Side-chain changes in a nanobody against a Paenibacillus WYL domain-containing protein

The target is a WYL domain-containing protein from Paenibacillus, possibly just one domain of it.

Target sequence: MSIWVFRNDESSLYVRFKYDEQMVMKIREIPGRKWVSDKKIWLIPFTAESIQLLQTLFEGTKIYVDAVLMEECGLFNNEVHTQDHIPSYL

The site combines strands carrying W4, F6, Y14, R16 and I41 with loop residues including K18, K39, D66 and the stretch from Q83 to P87. It offers aromatic surfaces alongside charged and polar groups. The binder is a 125-residue nanobody, numbered sequentially rather than by an antibody scheme.

Starting sequence: QVQLVESGGGSVQAGGSLRLSCAASGQTEGIVVYGWFRQAPGKEREGVAALYWITGKTYYADSVKGRFTVSLDNAKNTVYLQMNSLKPEDTALYYCAARPGSSDGLLDPAKYNYWGQGTQVTVSA

Predicted complex (target, then binder):
Amino acid sequence: MSIWVFRNDESSLYVRFKYDEQMVMKIREIPGRKWVSDKKIWLIPFTAESIQLLQTLFEGTKIYVDAVLMEECGLFNNEVHTQDHIPSYL
Amino acid sequence: QVQLVESGGGSVQAGGSLRLSCAASGQTEGIVVYGWFRQAPGKEREGVAALYWITGKTYYADSVKGRFTVSLDNAKNTVYLQMNSLKPEDTALYYCAARPGSSDGLLDPAKYNYWGQGTQVTVSA
């Protein structure tokens, strides 16, 4: 089971995952979360509190963080995975 | 792993229209950009259009602006390329591609991780 985290705008992040009841229960614990039905994504506030809570709630789940967000933001711990483009010949 | 399967190619007279489809499956949750590319015989693969999945923002090669439209149906995980006012110069094998990441190089094929098999478009004079 994996989740993907990207920057949405200056104040929010979006979180994407394949539907799973337990993951939905976890993300609903984050204050300020929103469900966006036409995109099938979750929004959470772009704050230190929300990012820390996300990582705690999804302990044991593989968390992928967009490379651009990872470079902009030092709030993700060592256990998350950076999602990046990797040339196939390397 | 992401799989991309194109369809909708064919033959059409100049001035005609075609709509290409690209069905995406697998771990698509990590995809940020979908792109369309084409390769004519004896030429290098070139970018045609790109679409940022979340914002819907689109990007086009100058040679197709105003004639081609890329779009996404999120419910079907399907990317479309609507090609109008087709010219013989548009004859090529058309590829769907997908990438993670949100950086530049949207029409650079070296920036894309996942590729379809291609669908042939032939435009006769």
């Amino acid at each position: 089971m994996s989740i993907w985290v990207f920057r949405n705008d200056e104040s929010s992040l979006y979180v994407r995952f394949k539907y799973d009841e337990q993951m939905v229960m976890k993300i609903r614990e984050i204050p300020g979360r929103k469900w966006v039905s036409d995109k099938k994504i979750w929004l959470i506030p772009f704050t230190a509190e929300s990012i820390q809570l996300l990582q705690t709630l999804f302990e044991g789940t593989k968390i992928y963080v967009d490379a651009v967000l990872m470079e902009e933001c030092g709030l993700f711990n060592n256990e998350v995975h950076t999602q990046d483009h990797i040339p196939s010949y390397l | 792993q992401v799989q991309l399967v194109e369809s909708g190619g064919g033959s059409v007279q100049a001035g005609g229209s075609l709509r290409l489809s690209c069905a995406a499956s697998g771990q698509t949750e990590g995809i940020v950009v979908y792109g369309w590319f084409r390769q004519a015989p004896g030429k290098e693969r070139e970018g045609v259009a790109a679409l940022y999945w979340i914002t819907g923002k689109t990007y086009y090669a100058d040679s197709v602006k105003g004639r081609f439209t890329v779009s996404l149906d999120n419910a079907k995980n399907t990317v479309y390329l609507q090609m109008n006012s087709l010219k013989p110069e548009d004859t090529a094998l058309y590829y769907c591609a997908a990438r993670p990441g949100s950086s530049d190089g949207l029409l650079d094929p070296a920036k894309y991780n996942y590729w379809g098999q291609g669908t042939q478009v032939t435009v006769s004079a």

All structures and binding outcomes here are model predictions, with nothing measured in an assay. Each round modifies the incumbent, the best design so far, and is compared with it.

Round 1 makes G101→N/A110→T in CDR3, and predicted affinity falls. Binder G101 only grazes target D66 and Q83, while A110 hydrogen-bonds through its backbone to target H85. Asparagine and the branched threonine could each alter the loop's shape, but the variant cannot be placed reliably, so neither can be singled out.

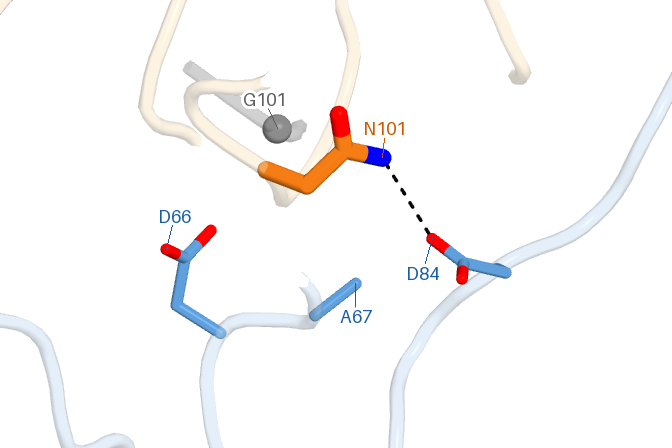
G101→N near D66, A67 and D84, with the old side chain gray, the new one orange and target residues blue. Throughout, dashed lines are the polar contacts of just the one model drawn; the text counts only contacts that most of the models share.

Round 2, I54→F/P100→K/A110→M, is predicted to impair binding. In CDR2, I54 rests against target Y14 and K39 and makes a backbone hydrogen bond to K39. In CDR3, P100 lies against target Q83 and A110 bonds to H85. Three contact points receive larger side chains, one of them charged, and the resulting complex is too uncertain to show which matters.

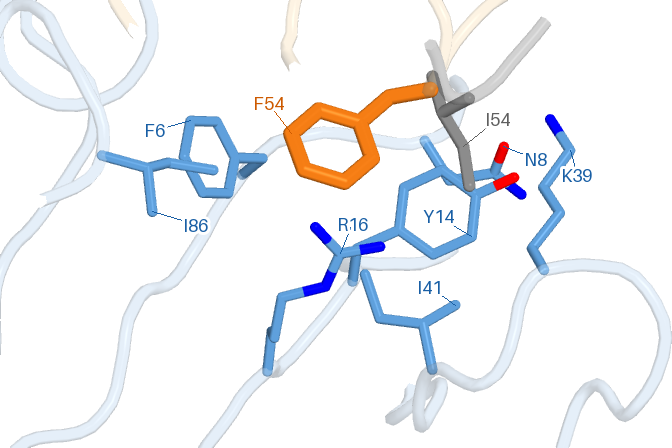
I54→F with target Y14, R16, K39 and I41.

With G101→N/P109→W, round 3 is expected to give a weaker binder. P109, in CDR3, has no lasting contact with the target, but tryptophan replaces its backbone restraint with considerable bulk. No dependable pose emerges, and the effect of N101 again cannot be separated from that of its companion.

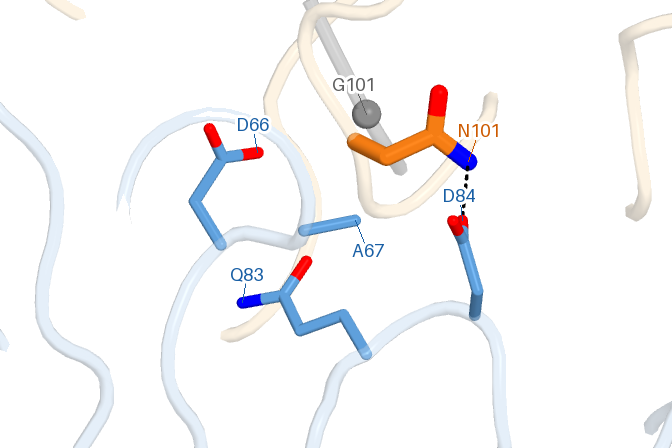
G101→N with target D66, A67, Q83 and D84.

Round 4 tries G30→N/I54→L, and predicted affinity drops. G30, in CDR1, makes a backbone hydrogen bond to target Q83. Leucine keeps position 54 hydrophobic but moves the branch point, which could alter its fit against target Y14 and K39. With the binding mode unresolved, either change may be responsible.

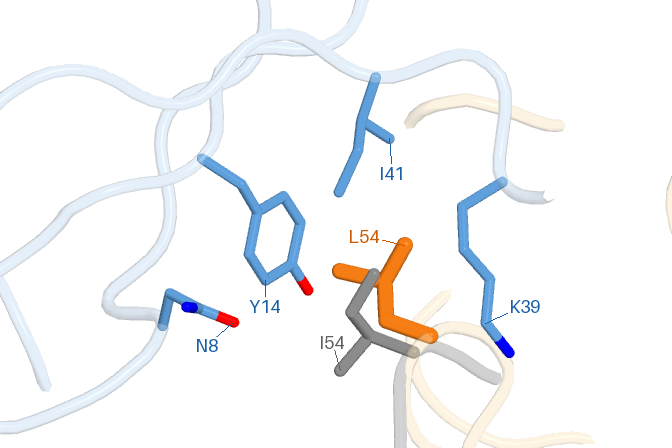
I54→L, overlaid on the incumbent's pose, with target Y14, K39 and I41.

In round 5, T28→E is predicted to weaken binding. This CDR1 threonine hydrogen-bonds to target R16 through the backbone. An acid near an arginine sounds attractive, but a backbone contact says little about where the side chain points. The variant has no settled position on the target, and the contacts do not explain the loss.

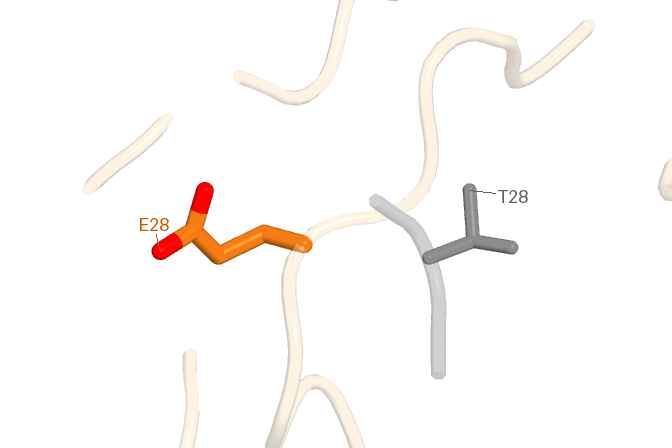
T28→E, overlaid on the incumbent's pose, with no target residue close enough to draw.

Round 6 makes E29→Q, and predicted affinity falls. E29, in CDR1, nestles against target W4, R16, F17 and K18, with a backbone hydrogen bond to R16. Glutamine has nearly the same shape but no charge, and the model can no longer place the binder with confidence. The likely inference is that a negative charge matters beside these two basic residues.

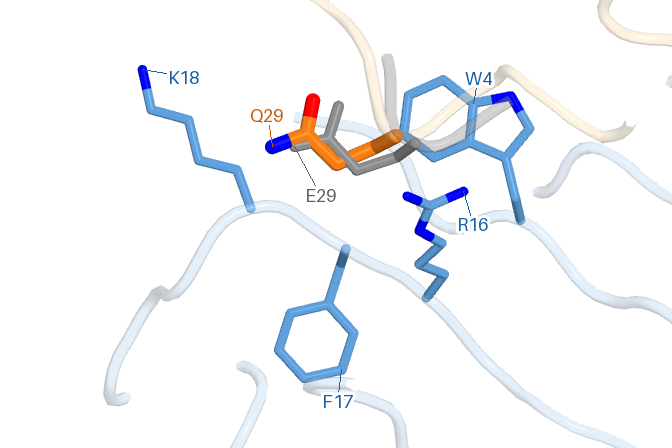
E29→Q among target W4, R16, F17 and K18.

G30→L, in round 7, is expected to make a weaker binder. Leucine adds a sizeable hydrophobic group where the glycine backbone meets target Q83, and the pose becomes uncertain. There may be little room here, or the loop may need backbone angles that glycine adopts most easily.

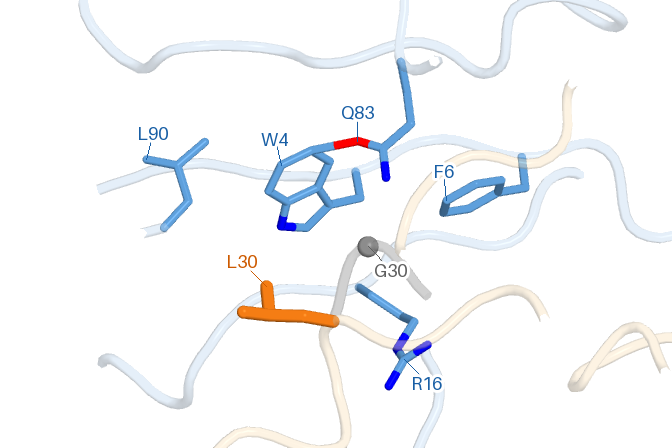
G30→L with target W4, F6, R16 and Q83.

Round 8 tests G30→P, which is predicted to impair binding. Proline restricts the backbone and lacks an amide hydrogen, so it could disturb the bond to target Q83, though no trustworthy pose shows this. Asparagine, leucine and proline have all appeared in losing variants at this position, consistent with a need for glycine's small size or flexibility.

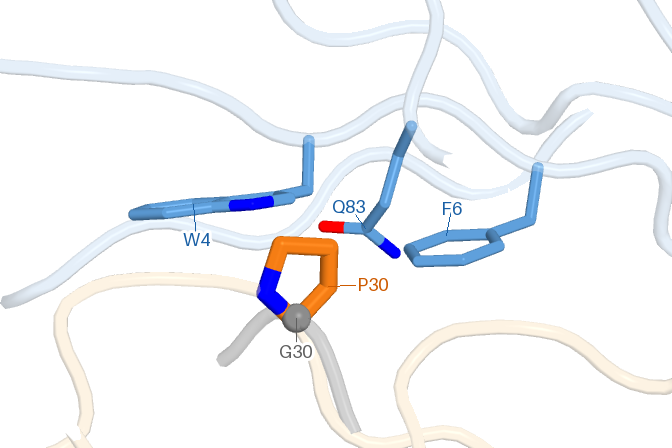
G30→P, overlaid on the incumbent's pose, with target W4, F6 and Q83.

Round 9 makes P100→L/A110→Y, and predicted affinity rises sharply. L100 keeps the packing against target Q83 and adds a backbone hydrogen bond to it, plausibly because replacing proline frees the backbone. Y110 gives up the bond to target H85 and only brushes P87. Elsewhere, binder W53 gains a hydrogen bond to target Y14, S102 a backbone bond to D66, and N113 packing against H85. The interface appears to settle differently, though neither change can take sole credit. Both enter the new incumbent.

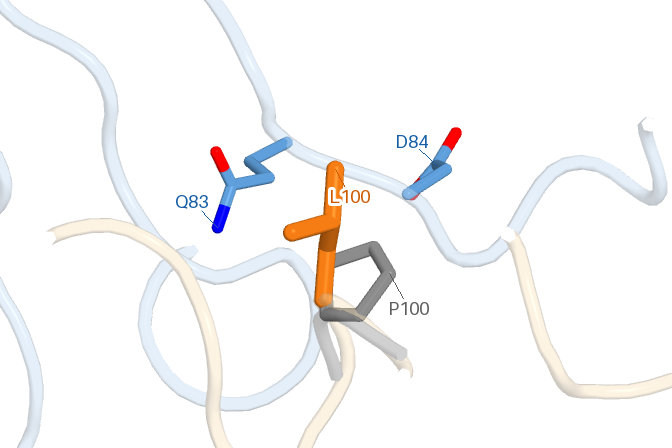
P100→L beside target Q83 and D84.

Round 10, G26→F/Y112→D, is expected to give a much weaker binder. G26, in CDR1, makes a backbone hydrogen bond to target K18, while Y112, in CDR3, lightly touches target P87 and S88. Phenylalanine may distort the first loop, and trading an aromatic ring for an acid may unsettle the second. The variant's placement is too doubtful to decide.

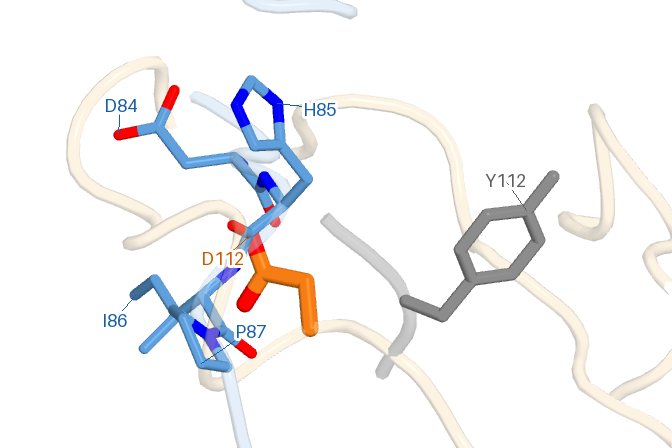
Y112→D, overlaid on the incumbent's pose, with target D84, H85, I86 and P87.

Round 11 makes G101→N alone, and it is predicted to improve binding. The residue stays peripheral, skimming target D66 and A67 where glycine skimmed D66 and H85. Binder N113 gains a backbone hydrogen bond to target H85, Y114 packs against H85, and framework W115 meets P87. Meanwhile, the backbone bonds from binder G30 and L100 to Q83 disappear, as does K111's packing on H85. The benefit seems indirect, perhaps a reshaping of CDR3, and N101 is kept. It lost in rounds 1 and 3, but with companion changes and on a different background.

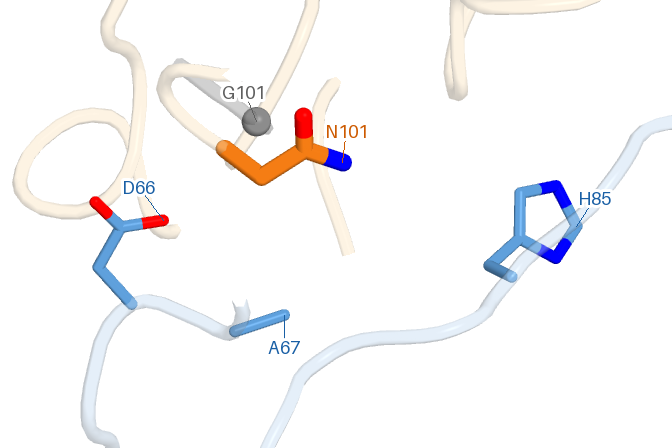
G101→N beside target D66, A67 and H85.

With G26→Q/S103→Y in round 12, predicted affinity falls steeply. The glycine that bonds to target K18 gains a side chain, and S103, at the edge of target V68, becomes a large aromatic. No clear binding mode survives. Either could be at fault, although a second large loss involving position 26 casts suspicion on replacing that glycine.

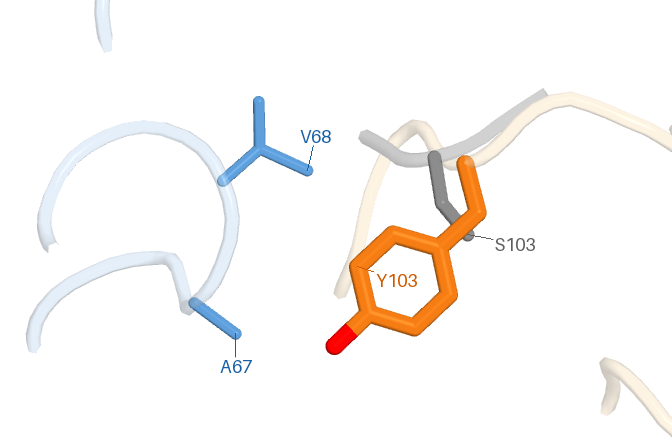
S103→Y, overlaid on the incumbent's pose, near target A67 and V68.

Round 13 combines G26→F/T28→R/N113→G and is predicted to impair binding severely. Besides replacing G26, it puts a positive charge at position 28, which now only grazes the likewise positive target R16. It also removes the CDR3 asparagine side chain that packs against target H85 and hydrogen-bonds to its backbone. All three are plausible liabilities, and the uncertain pose cannot separate them.

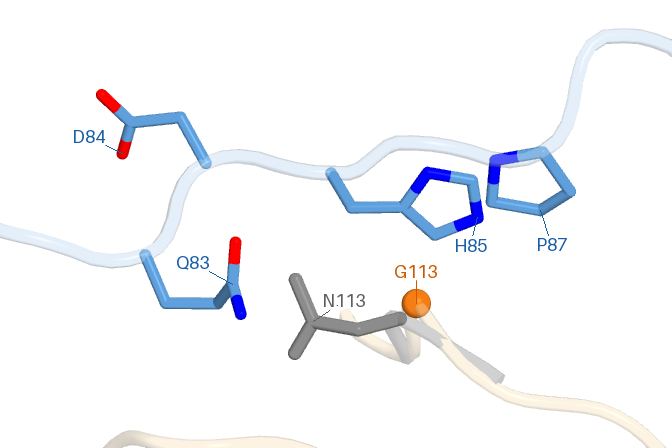
N113→G, overlaid on the incumbent's pose, with target Q83, D84, H85 and P87.

Round 14 makes I31→Q/Y110→I/Y112→S, and the result is expected to be a far weaker binder. I31, in CDR1, has only slight contact with target R16, as Y112 does with P87, while Y110 now leans on target L90. The model finds no convincing arrangement. Such modest contacts hardly explain the loss, so I31 or Y112 may instead support the binder's own loops.

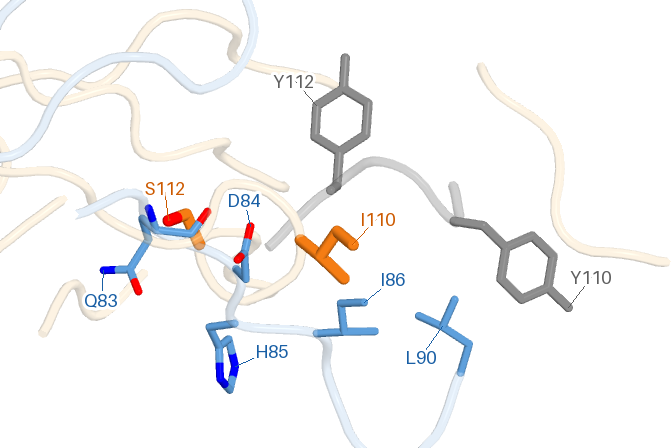
Y110→I/Y112→S, overlaid on the incumbent's pose, with target H85, I86 and L90.

In round 15, G26→F/L100→I/S102→T sends predicted affinity down sharply. L100 sits against target Q83, and S102 hydrogen-bonds to target D66 through both backbone and side chain. Isoleucine and threonine preserve the chemistry but branch close to the backbone, which could crowd CDR3. The pose is unreliable, however, and F26 has accompanied large losses before, so these two may not be to blame.

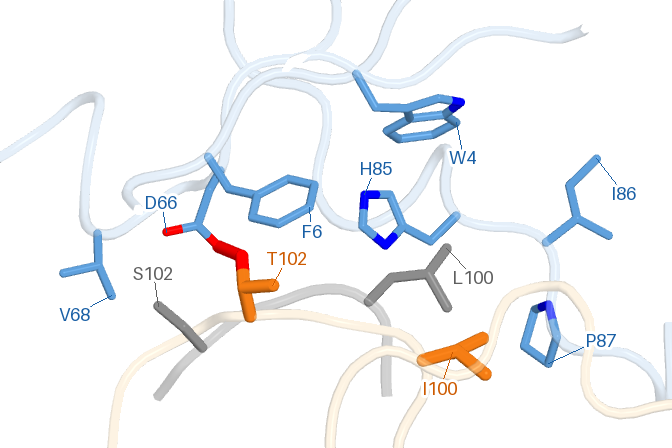
L100→I/S102→T with target W4, F6, D66 and H85.

Round 16, L100→M/P109→S/Y110→G, is predicted to improve binding. M100 keeps contact with target Q83 and also reaches W4, which suits a long, flexible side chain that packs well against aromatic rings. S109 loses proline's faint contact with target L90, and G110 exchanges tyrosine's packing on L90 for a light touch on I86. The tyrosine is evidently dispensable in this combination. Methionine's extra reach is a plausible source of the gain, but it is not tested alone. All three changes are carried forward.

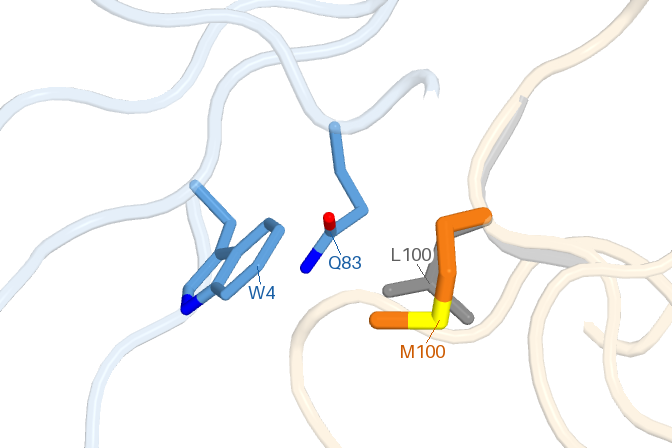
L100→M with target W4 and Q83.

This incumbent is the best design overall. It differs from the start by P100→M/G101→N/P109→S/A110→G, all in CDR3, and is expected to be a much stronger binder, with a confidently modelled interface.

Final sequence: QVQLVESGGGSVQAGGSLRLSCAASGQTEGIVVYGWFRQAPGKEREGVAALYWITGKTYYADSVKGRFTVSLDNAKNTVYLQMNSLKPEDTALYYCAARMNSSDGLLDSGKYNYWGQGTQVTVSA

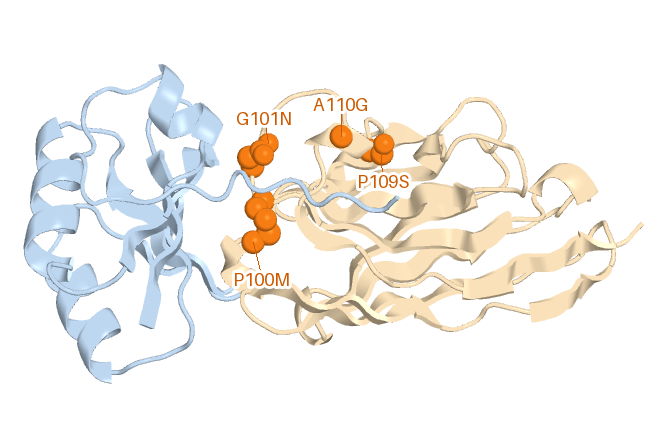
The final complex, with the target pale blue, the binder pale orange and side chains that differ from the start as orange spheres.

In CDR1, the predictions favor an acid at binder position 29, where glutamate packs among target W4, R16, F17 and K18 and forms a salt bridge with K18 in the final model. They also favor glycine at 26 and 30, although G26 is never changed alone. Binder Q27 and V32 cover target W4 and F6. In CDR2, aromatic W53 and aliphatic I54 hold the patch around target Y14 and K39, with W53 untested by substitution.

In CDR3, the predictions favor a flexible hydrophobic residue at 100 against target W4 and Q83, asparagine at 101, and a small hydroxyl at 102 for target D66. Binder N113, Y114 and W115 meet target H85, Q83 and P87 respectively, while 109 and 110 can be small. The changes to avoid are neutralizing E29, putting glutamate at 28 and replacing the CDR1 glycines. On weaker evidence from combined changes, I54 and Y112 are also best left alone.